Side-chain replacements in a minibinder against a DUF4274 domain-containing protein

The target was a DUF4274 domain-containing protein from uncultured Cohaesibacter sp.

Target sequence: MPNIEQDIISWLKEQRTEVWHAIGDNWNWDYGVDPLIWLVQQPECDAGTARSVFWTCYLGDPTVADFSPESRAQVEEWCLEEQKLFALIGRNAFNGLYKTNRFKCMVDDTAFSTGPRVARELELQREQGYIDWSLSESLLVSGNQKLSDDIFEEEELLGIEIAEEGGFEGQSLD

Starting binder sequence: MTRKEIKKAAKEAKKKYVVKKDEEGLEEVANKVVDELEEELAKYSERKRRKIKLKLMIFLLQP

All structures were generated by a model, and all effects on binding were predicted from them rather than measured.

(1) The R47M, K48L mutant was expected to be a much weaker binder than the starting design, which remained the current lead. Binder Arg47 had lain against target Trp29 and Trp78, hydrogen-bonded to the Trp29 backbone and formed salt bridges with Glu81 and Glu82, while binder Lys48 had rested on target Asn28 and Asp30. The mutant could not be placed reliably. Two hydrophobic side chains may have suited this acidic surface poorly, although their effects were not separated.

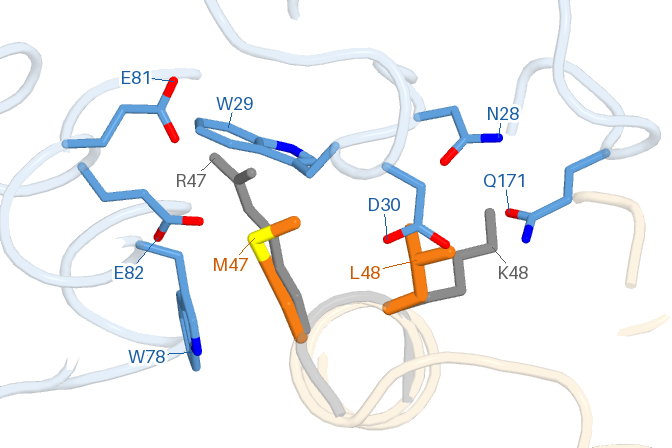
R47M and K48L laid onto the earlier pose near target Asn28, Trp29, Asp30, Trp78, Glu81 and Glu82, with old side chains gray, new ones orange and target residues blue. Throughout, dashed lines are the polar contacts of just the one model drawn; a bond that most other predictions lack is treated as absent in the text.

(2) R3Q with L61R gave a stronger predicted binder, which became the current lead. In binder helix 1, Gln3 kept the hydrogen bond to target Asn26, exchanged contact with Phe152 for Met106, and added a backbone hydrogen bond to Glu164. In helix 3, Arg61 hydrogen-bonded to target Thr110, which leucine had only grazed. Either new polar contact could have contributed.

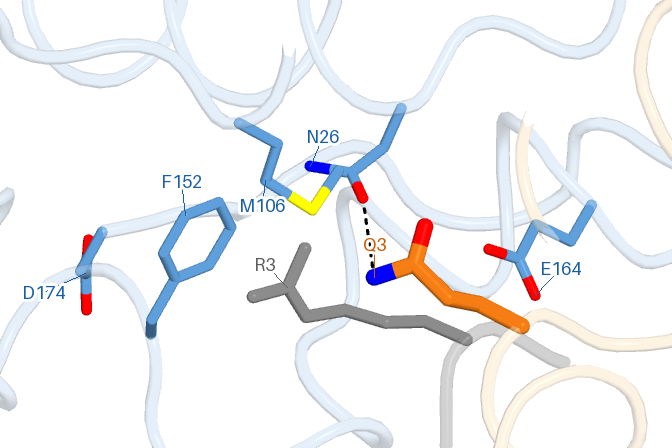
R3Q with target Asn26, Met106, Phe152 and Glu164.

(3) With E46K, the design was expected to be a weaker binder and was set aside. Both side chains, at the start of binder helix 3, lay against target Trp78, and lysine added a salt bridge to Glu76. These apparently favorable contacts did not explain the result.

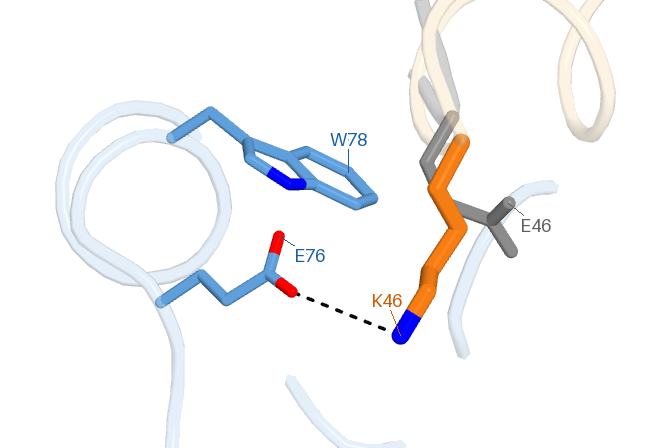
E46K with target Glu76 and Trp78.

(4) K48Y was expected to make a stronger binder and was carried forward. Binder Lys48 had hydrogen-bonded to target Asn28 and touched Asp30; tyrosine gave up that bond but lay across Asn28, Trp29 and Asp30. Its broad ring probably covered this stretch better than a flexible chain. Binder Ser45 also gained a backbone hydrogen bond to target Asp30, and binder Gln3 and Lys4 settled against target Asn26 and Glu153, respectively.

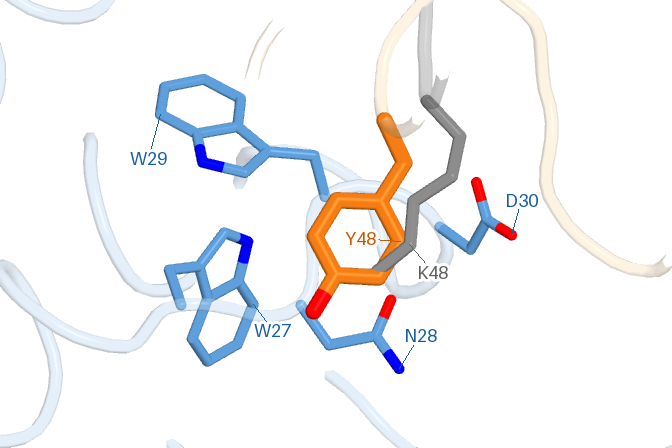
K48Y with target Trp27, Asn28, Trp29 and Asp30.

(5) Combining K51R and F59V produced a far weaker predicted binder, and the current lead stood. In binder helix 3, Lys51 had run along target Trp29 and Thr56 and paired with Glu82, while Phe59 had rested on target Met106. No dependable complex emerged. A bulkier charged group at one site or reduced hydrophobic cover at the other could have been responsible.

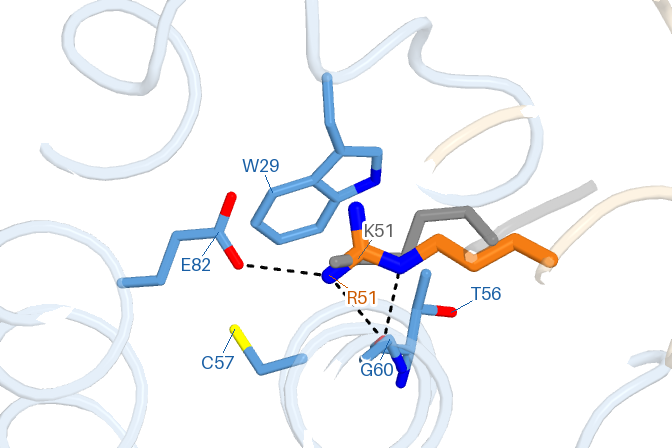
K51R with target Trp29, Thr56, Cys57, Gly60 and Glu82.

(6) The E46R, K51L mutant was expected to be a much weaker binder and was dropped. Its position on the target was uncertain. Binder Glu46 had only brushed target Trp78, whereas Lys51 had supplied a salt bridge to target Glu82 that leucine could not form. That loss was a plausible cause, but a positive charge at position 46 had already proved unfavorable alone.

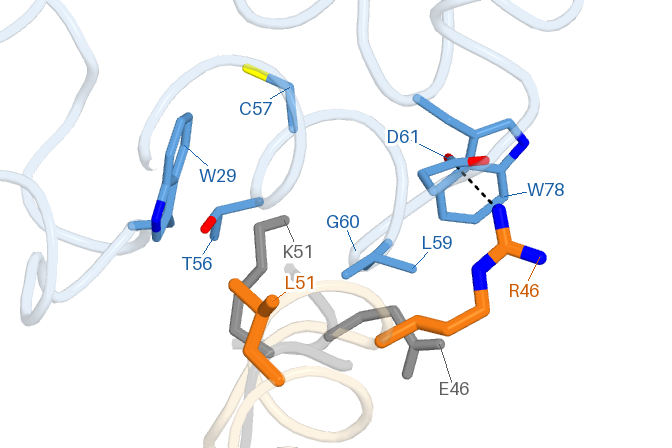
K51L and E46R with target Trp29, Thr56, Leu59 and Trp78.

(7) K51R alone gave a far weaker predicted binder and was not kept. Arginine retained the contact with target Trp29 and the salt bridge to Glu82. It no longer lay along Thr56, instead touching Gly60 and hydrogen-bonding to the backbones of Thr56 and Cys57. These contacts did not account for so large a penalty, though the site may have required the slimmer shape of lysine as well as its charge. This replacement could have been enough to explain mutant 5.

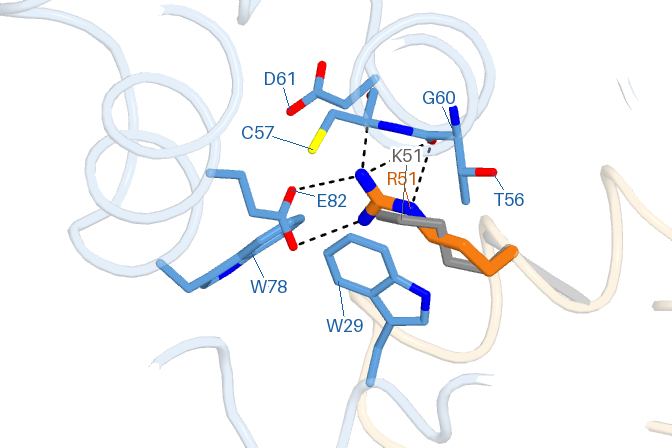
K51R with target Trp29, Thr56, Cys57, Gly60 and Glu82.

(8) Together, Y44F, R47I and R50Q were expected to make a much weaker binder, leaving the current lead unchanged. No bound arrangement could be trusted. Tyr44, in the binder loop before helix 3, had skimmed target Asp30. Binder Arg47 and Arg50 had both contacted target Trp78, with Arg47 also bonding to its backbone and pairing with Glu81 and Glu82. Removing two positive charges beside this acidic patch may have been costly.

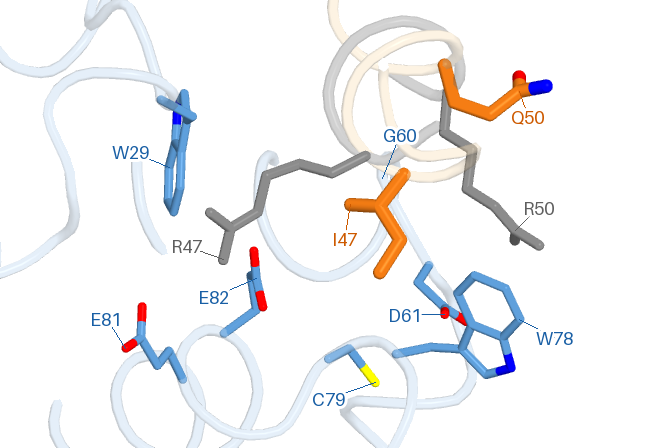
R47I and R50Q with target Trp29, Trp78, Glu81 and Glu82.

(9) R47L paired with K51R yielded a far weaker predicted binder and was discarded. The model found no convincing placement after both binder partners of target Glu82 were altered. Because K51R was strongly unfavorable by itself, this mutant said little about leucine at position 47.

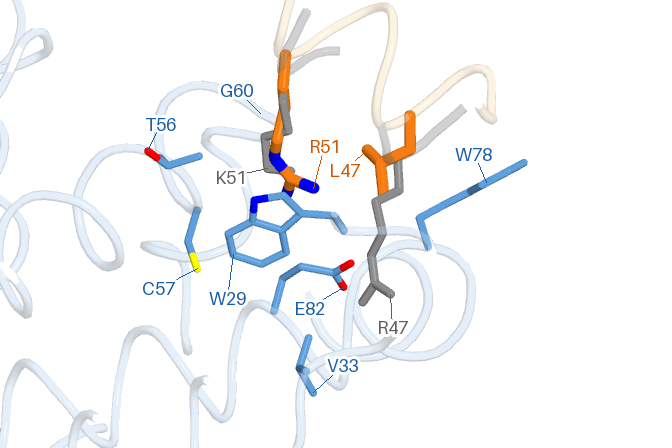
R47L and K51R with target Trp29, Thr56, Trp78 and Glu82.

(10) The K8E mutant was expected to be about as strong a binder as the current lead and was not adopted. Neither side chain at this site in binder helix 1 engaged the target consistently, which probably explained the tolerance of charge reversal. Binder Gln3 and Lys4 lost their respective contacts with target Asn26 and Glu153 at no apparent cost.

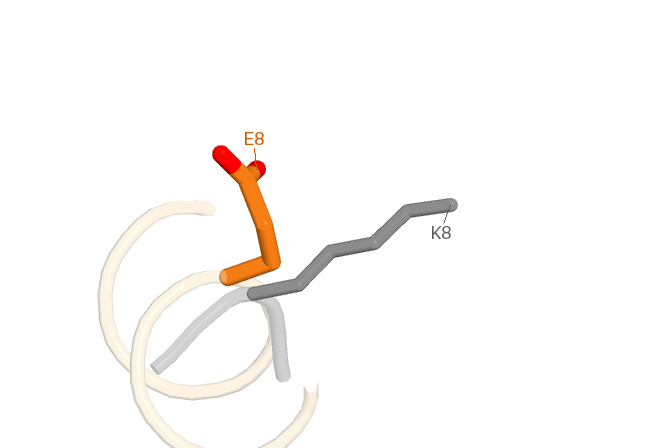
K8E, with no target residue close enough to be drawn.

(11) From Q3R and N31D came a stronger predicted binder, which became the current lead. Binder Gln3 had touched only target Asn26, whereas the restored arginine also reached Met106 and Phe152. Position 31, in binder helix 2, stayed out of regular contact, and binder Arg50 gained a hydrogen bond to the backbone of target Gly60. The longer reach of arginine was a plausible benefit, but an indirect effect of Asp31 could not be excluded.

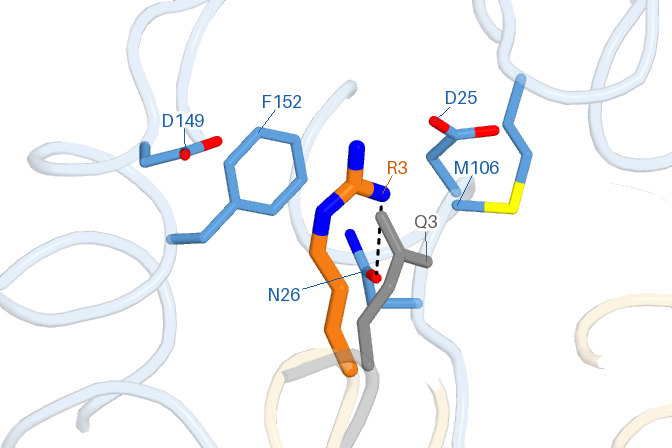
Q3R with target Asp25, Asn26, Met106, Asp149 and Phe152.

(12) K8E with E38K gave a binder of essentially unchanged predicted strength, and the current lead was retained. These positions, in binder helices 1 and 2, had no persistent target contact before or after. The two reversals also left the net charge the same.

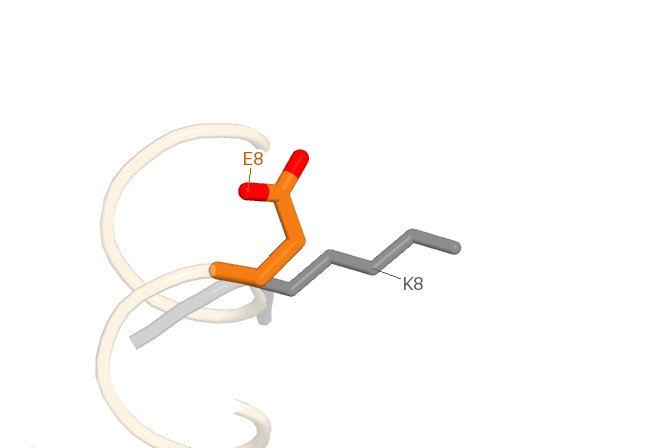
K8E, with no target residue near enough to appear.

(13) The Y44F, K51F mutant was expected to be a far weaker binder and was rejected. Binder Phe44 remained marginal, skimming target Asn28 and Asp30. Phe51 lay against target Trp29, Thr56 and Gly60 but could not pair with Glu82. Binder Arg47 also lost its close packing with Glu82, and Arg50 its bond to target Gly60. Although not isolated here, the replacement at position 51 again suggested a need for both the charge and the shape of lysine.

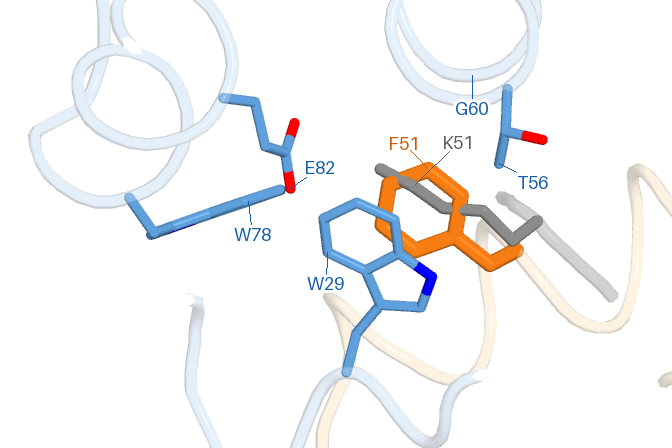
K51F with target Trp29, Thr56, Gly60, Trp78 and Glu82.

(14) R3K, R47Q and L54A were together expected to make a stronger binder, and all were carried forward. The binder shifted on the target. Its Lys3 formed salt bridges with target Asp25 and Asp149 and a backbone hydrogen bond to Asn26, keeping contact with Met106 but leaving Phe152. Gln47 touched only target Trp78, giving up Trp29 and both arginine salt bridges, while Ala54 kept target Leu59 but lost Thr56.

Elsewhere, binder Tyr48 bonded to the backbone of target Trp27, and binder Arg61 paired with target Asp109. Against this, binder Arg50 lost its bond to target Gly60, binder Ile58 left target Val107, and binder Lys7 approached the like-charged target Lys146. Smaller side chains may have allowed a better overall seating, though no single replacement could be credited. Arg47 was evidently dispensable in this setting, so its lost charge was not a general explanation for the earlier results.

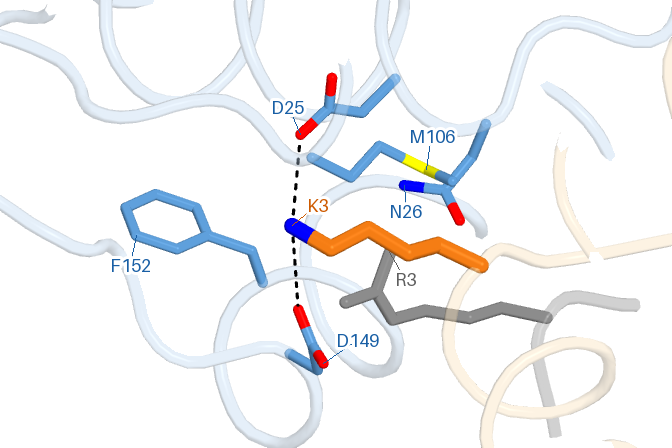
R3K with target Asp25, Asn26, Met106, Asp149 and Phe152.

(15) K4N plus A54I gave a weaker predicted binder and was not retained. Binder Lys4 had rested on target Asp149 and Glu153 and paired with Asp150; asparagine offered only a hydrogen bond to Glu153. Ile54, like alanine, touched just target Leu59. Binder Gln47 gained contacts with target Trp29 and Glu82, but the Tyr48 bond to target Trp27 and the Arg61 salt bridge to target Asp109 disappeared. Lost charge at position 4 or added bulk at position 54 may have been responsible.

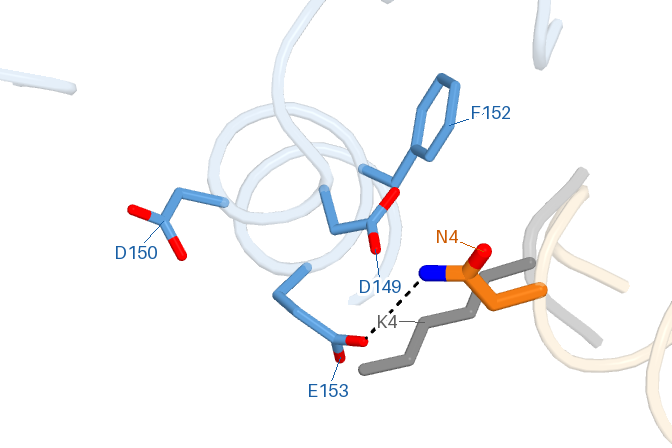
K4N with target Asp149, Asp150, Phe152 and Glu153.

(16) With S45L alone, the design was expected to be a much weaker binder, and the current lead was kept. Ser45, in the binder loop, had hydrogen-bonded to target Asp30 through both its backbone and its side chain. The mutant had no well-defined binding mode, probably because leucine removed the hydroxyl and crowded the aspartate.

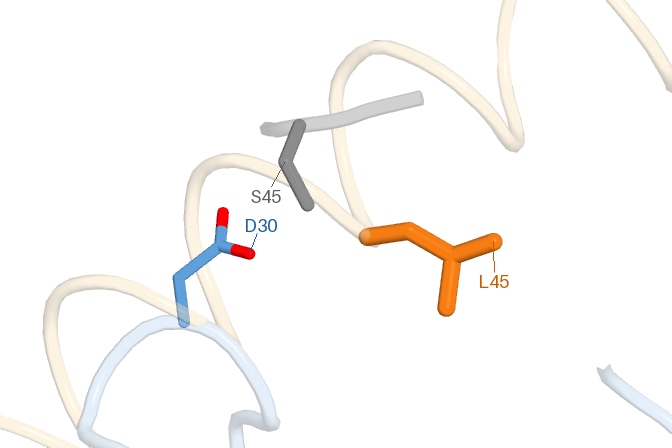
S45L laid onto the earlier pose beside target Asp30.

(17) A far weaker binder was predicted for R50P, which was set aside. Binder Arg50 had lain against target Gly60, and the mutant could not be positioned with confidence. Proline lacks the backbone NH needed within a helix, so distortion of helix 3 probably mattered more than that contact.

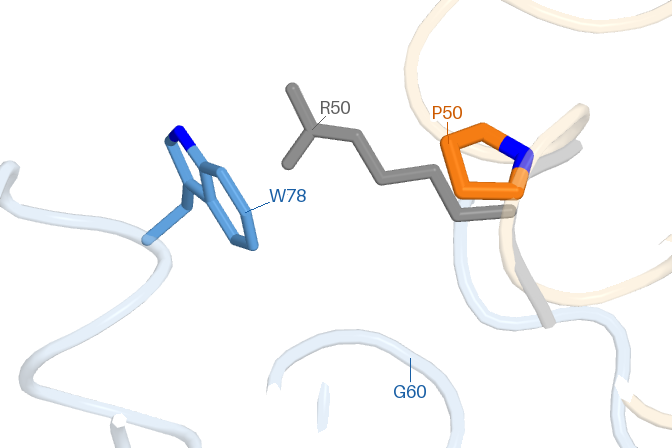
R50P laid onto the earlier pose near target Gly60 and Trp78.

(18) The K4E, R61K, Q62R mutant was expected to be a weaker binder and was dropped. Binder Glu4 lost the contacts with target Asp149, Asp150 and Glu153 and merely grazed Glu154. Lys61 made no lasting contact, but Arg62, where glutamine had been unengaged, took over the salt bridge to target Asp109 and bonded to the Met106 backbone. Binder Lys7 also moved away from target Lys146. With the Asp109 pairing preserved, repulsion of Glu4 by the acidic patch was a likely, though unisolated, cause.

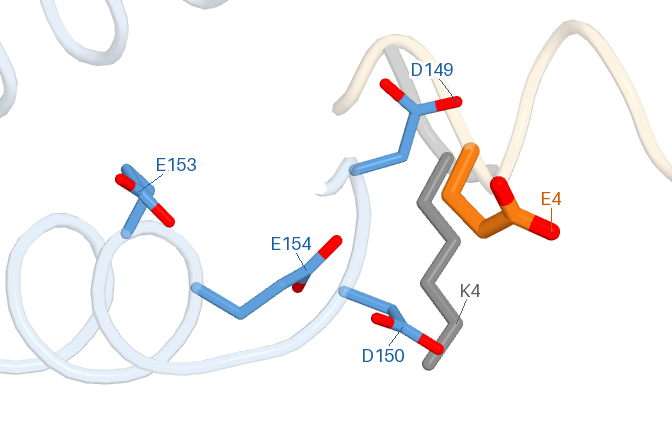
K4E with target Asp149, Asp150, Glu153 and Glu154.

(19) Y44H with K55V produced a weaker predicted binder, so the current lead stood. Binder His44 made a hydrogen bond and closer contact with target Asp30. Val55 still touched target Met106 but lacked the lysine's bond to the Asp25 backbone. The binder shifted: its Glu23 paired with target Arg117 and its Ile58 met target Leu59, while Tyr48 lost its bond to target Trp27 and Lys3 exchanged its backbone bond to target Asn26 for a side-chain one. The new contacts apparently did not make up for the lost ones.

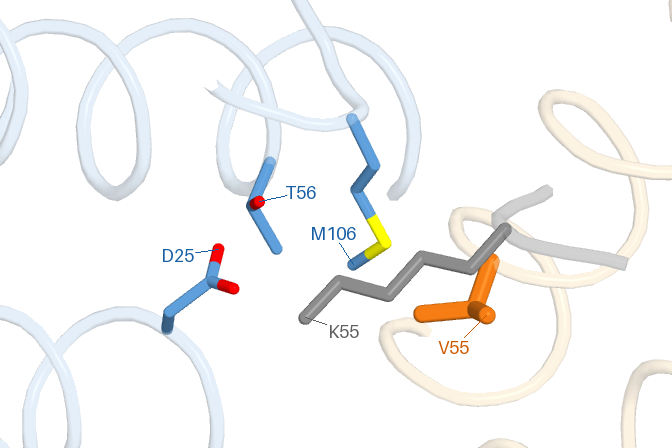
K55V with target Asp25, Thr56 and Met106.

Mutant 14 was the best design overall, carrying R3K, N31D, R47Q, K48Y, L54A and L61R relative to the start. Its interface was modelled with confidence, and it was expected to be a far stronger binder than the starting design.

Final binder sequence: MTKKEIKKAAKEAKKKYVVKKDEEGLEEVADKVVDELEEELAKYSEQYRRKIKAKLMIFLRQP

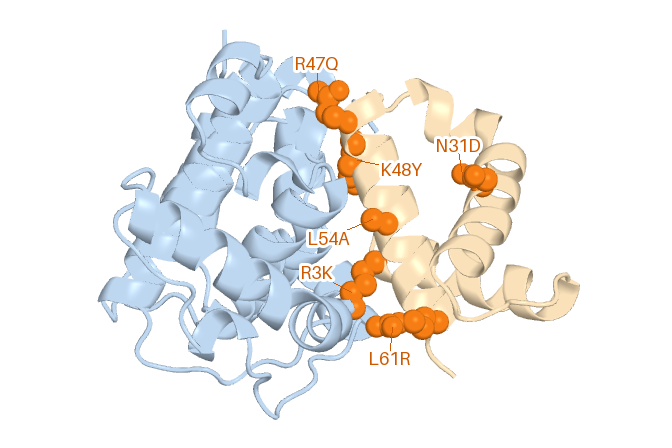
The whole final complex, with the target pale blue, the binder pale orange and side chains that differ from the start as orange spheres.

The predictions favored a binder that met this acidic target with precisely placed side chains, mostly from helix 3. Single replacements gave the firmest support to three features: lysine at position 51, between target Trp29 and Thr56 and paired with Glu82; tyrosine at position 48, covering target Asn28 to Asp30; and a small hydrogen-bonding serine at position 45, facing target Asp30.

Support for the rest came from combined replacements or contacts alone. Binder Lys3 and Lys4 matched target Asp25, Asp149 and Asp150, and binder Arg61 matched target Asp109. Binder Lys55 reached the target Asp25 backbone and joined the hydrophobic Ile58 and Phe59 around target Met106. Polar Gln47 and small Ala54 suited the best design beside target Trp78 and Leu59, respectively.

The predictions disfavored proline within helix 3, leucine at position 45, a positive charge at position 46 and every tested departure from Lys51, even arginine. Mutants with a hydrophobic residue at position 47 or without Lys4 also fared worse, though always alongside other replacements. Charge reversals at positions 8 and 38, which made no regular target contact, had little effect.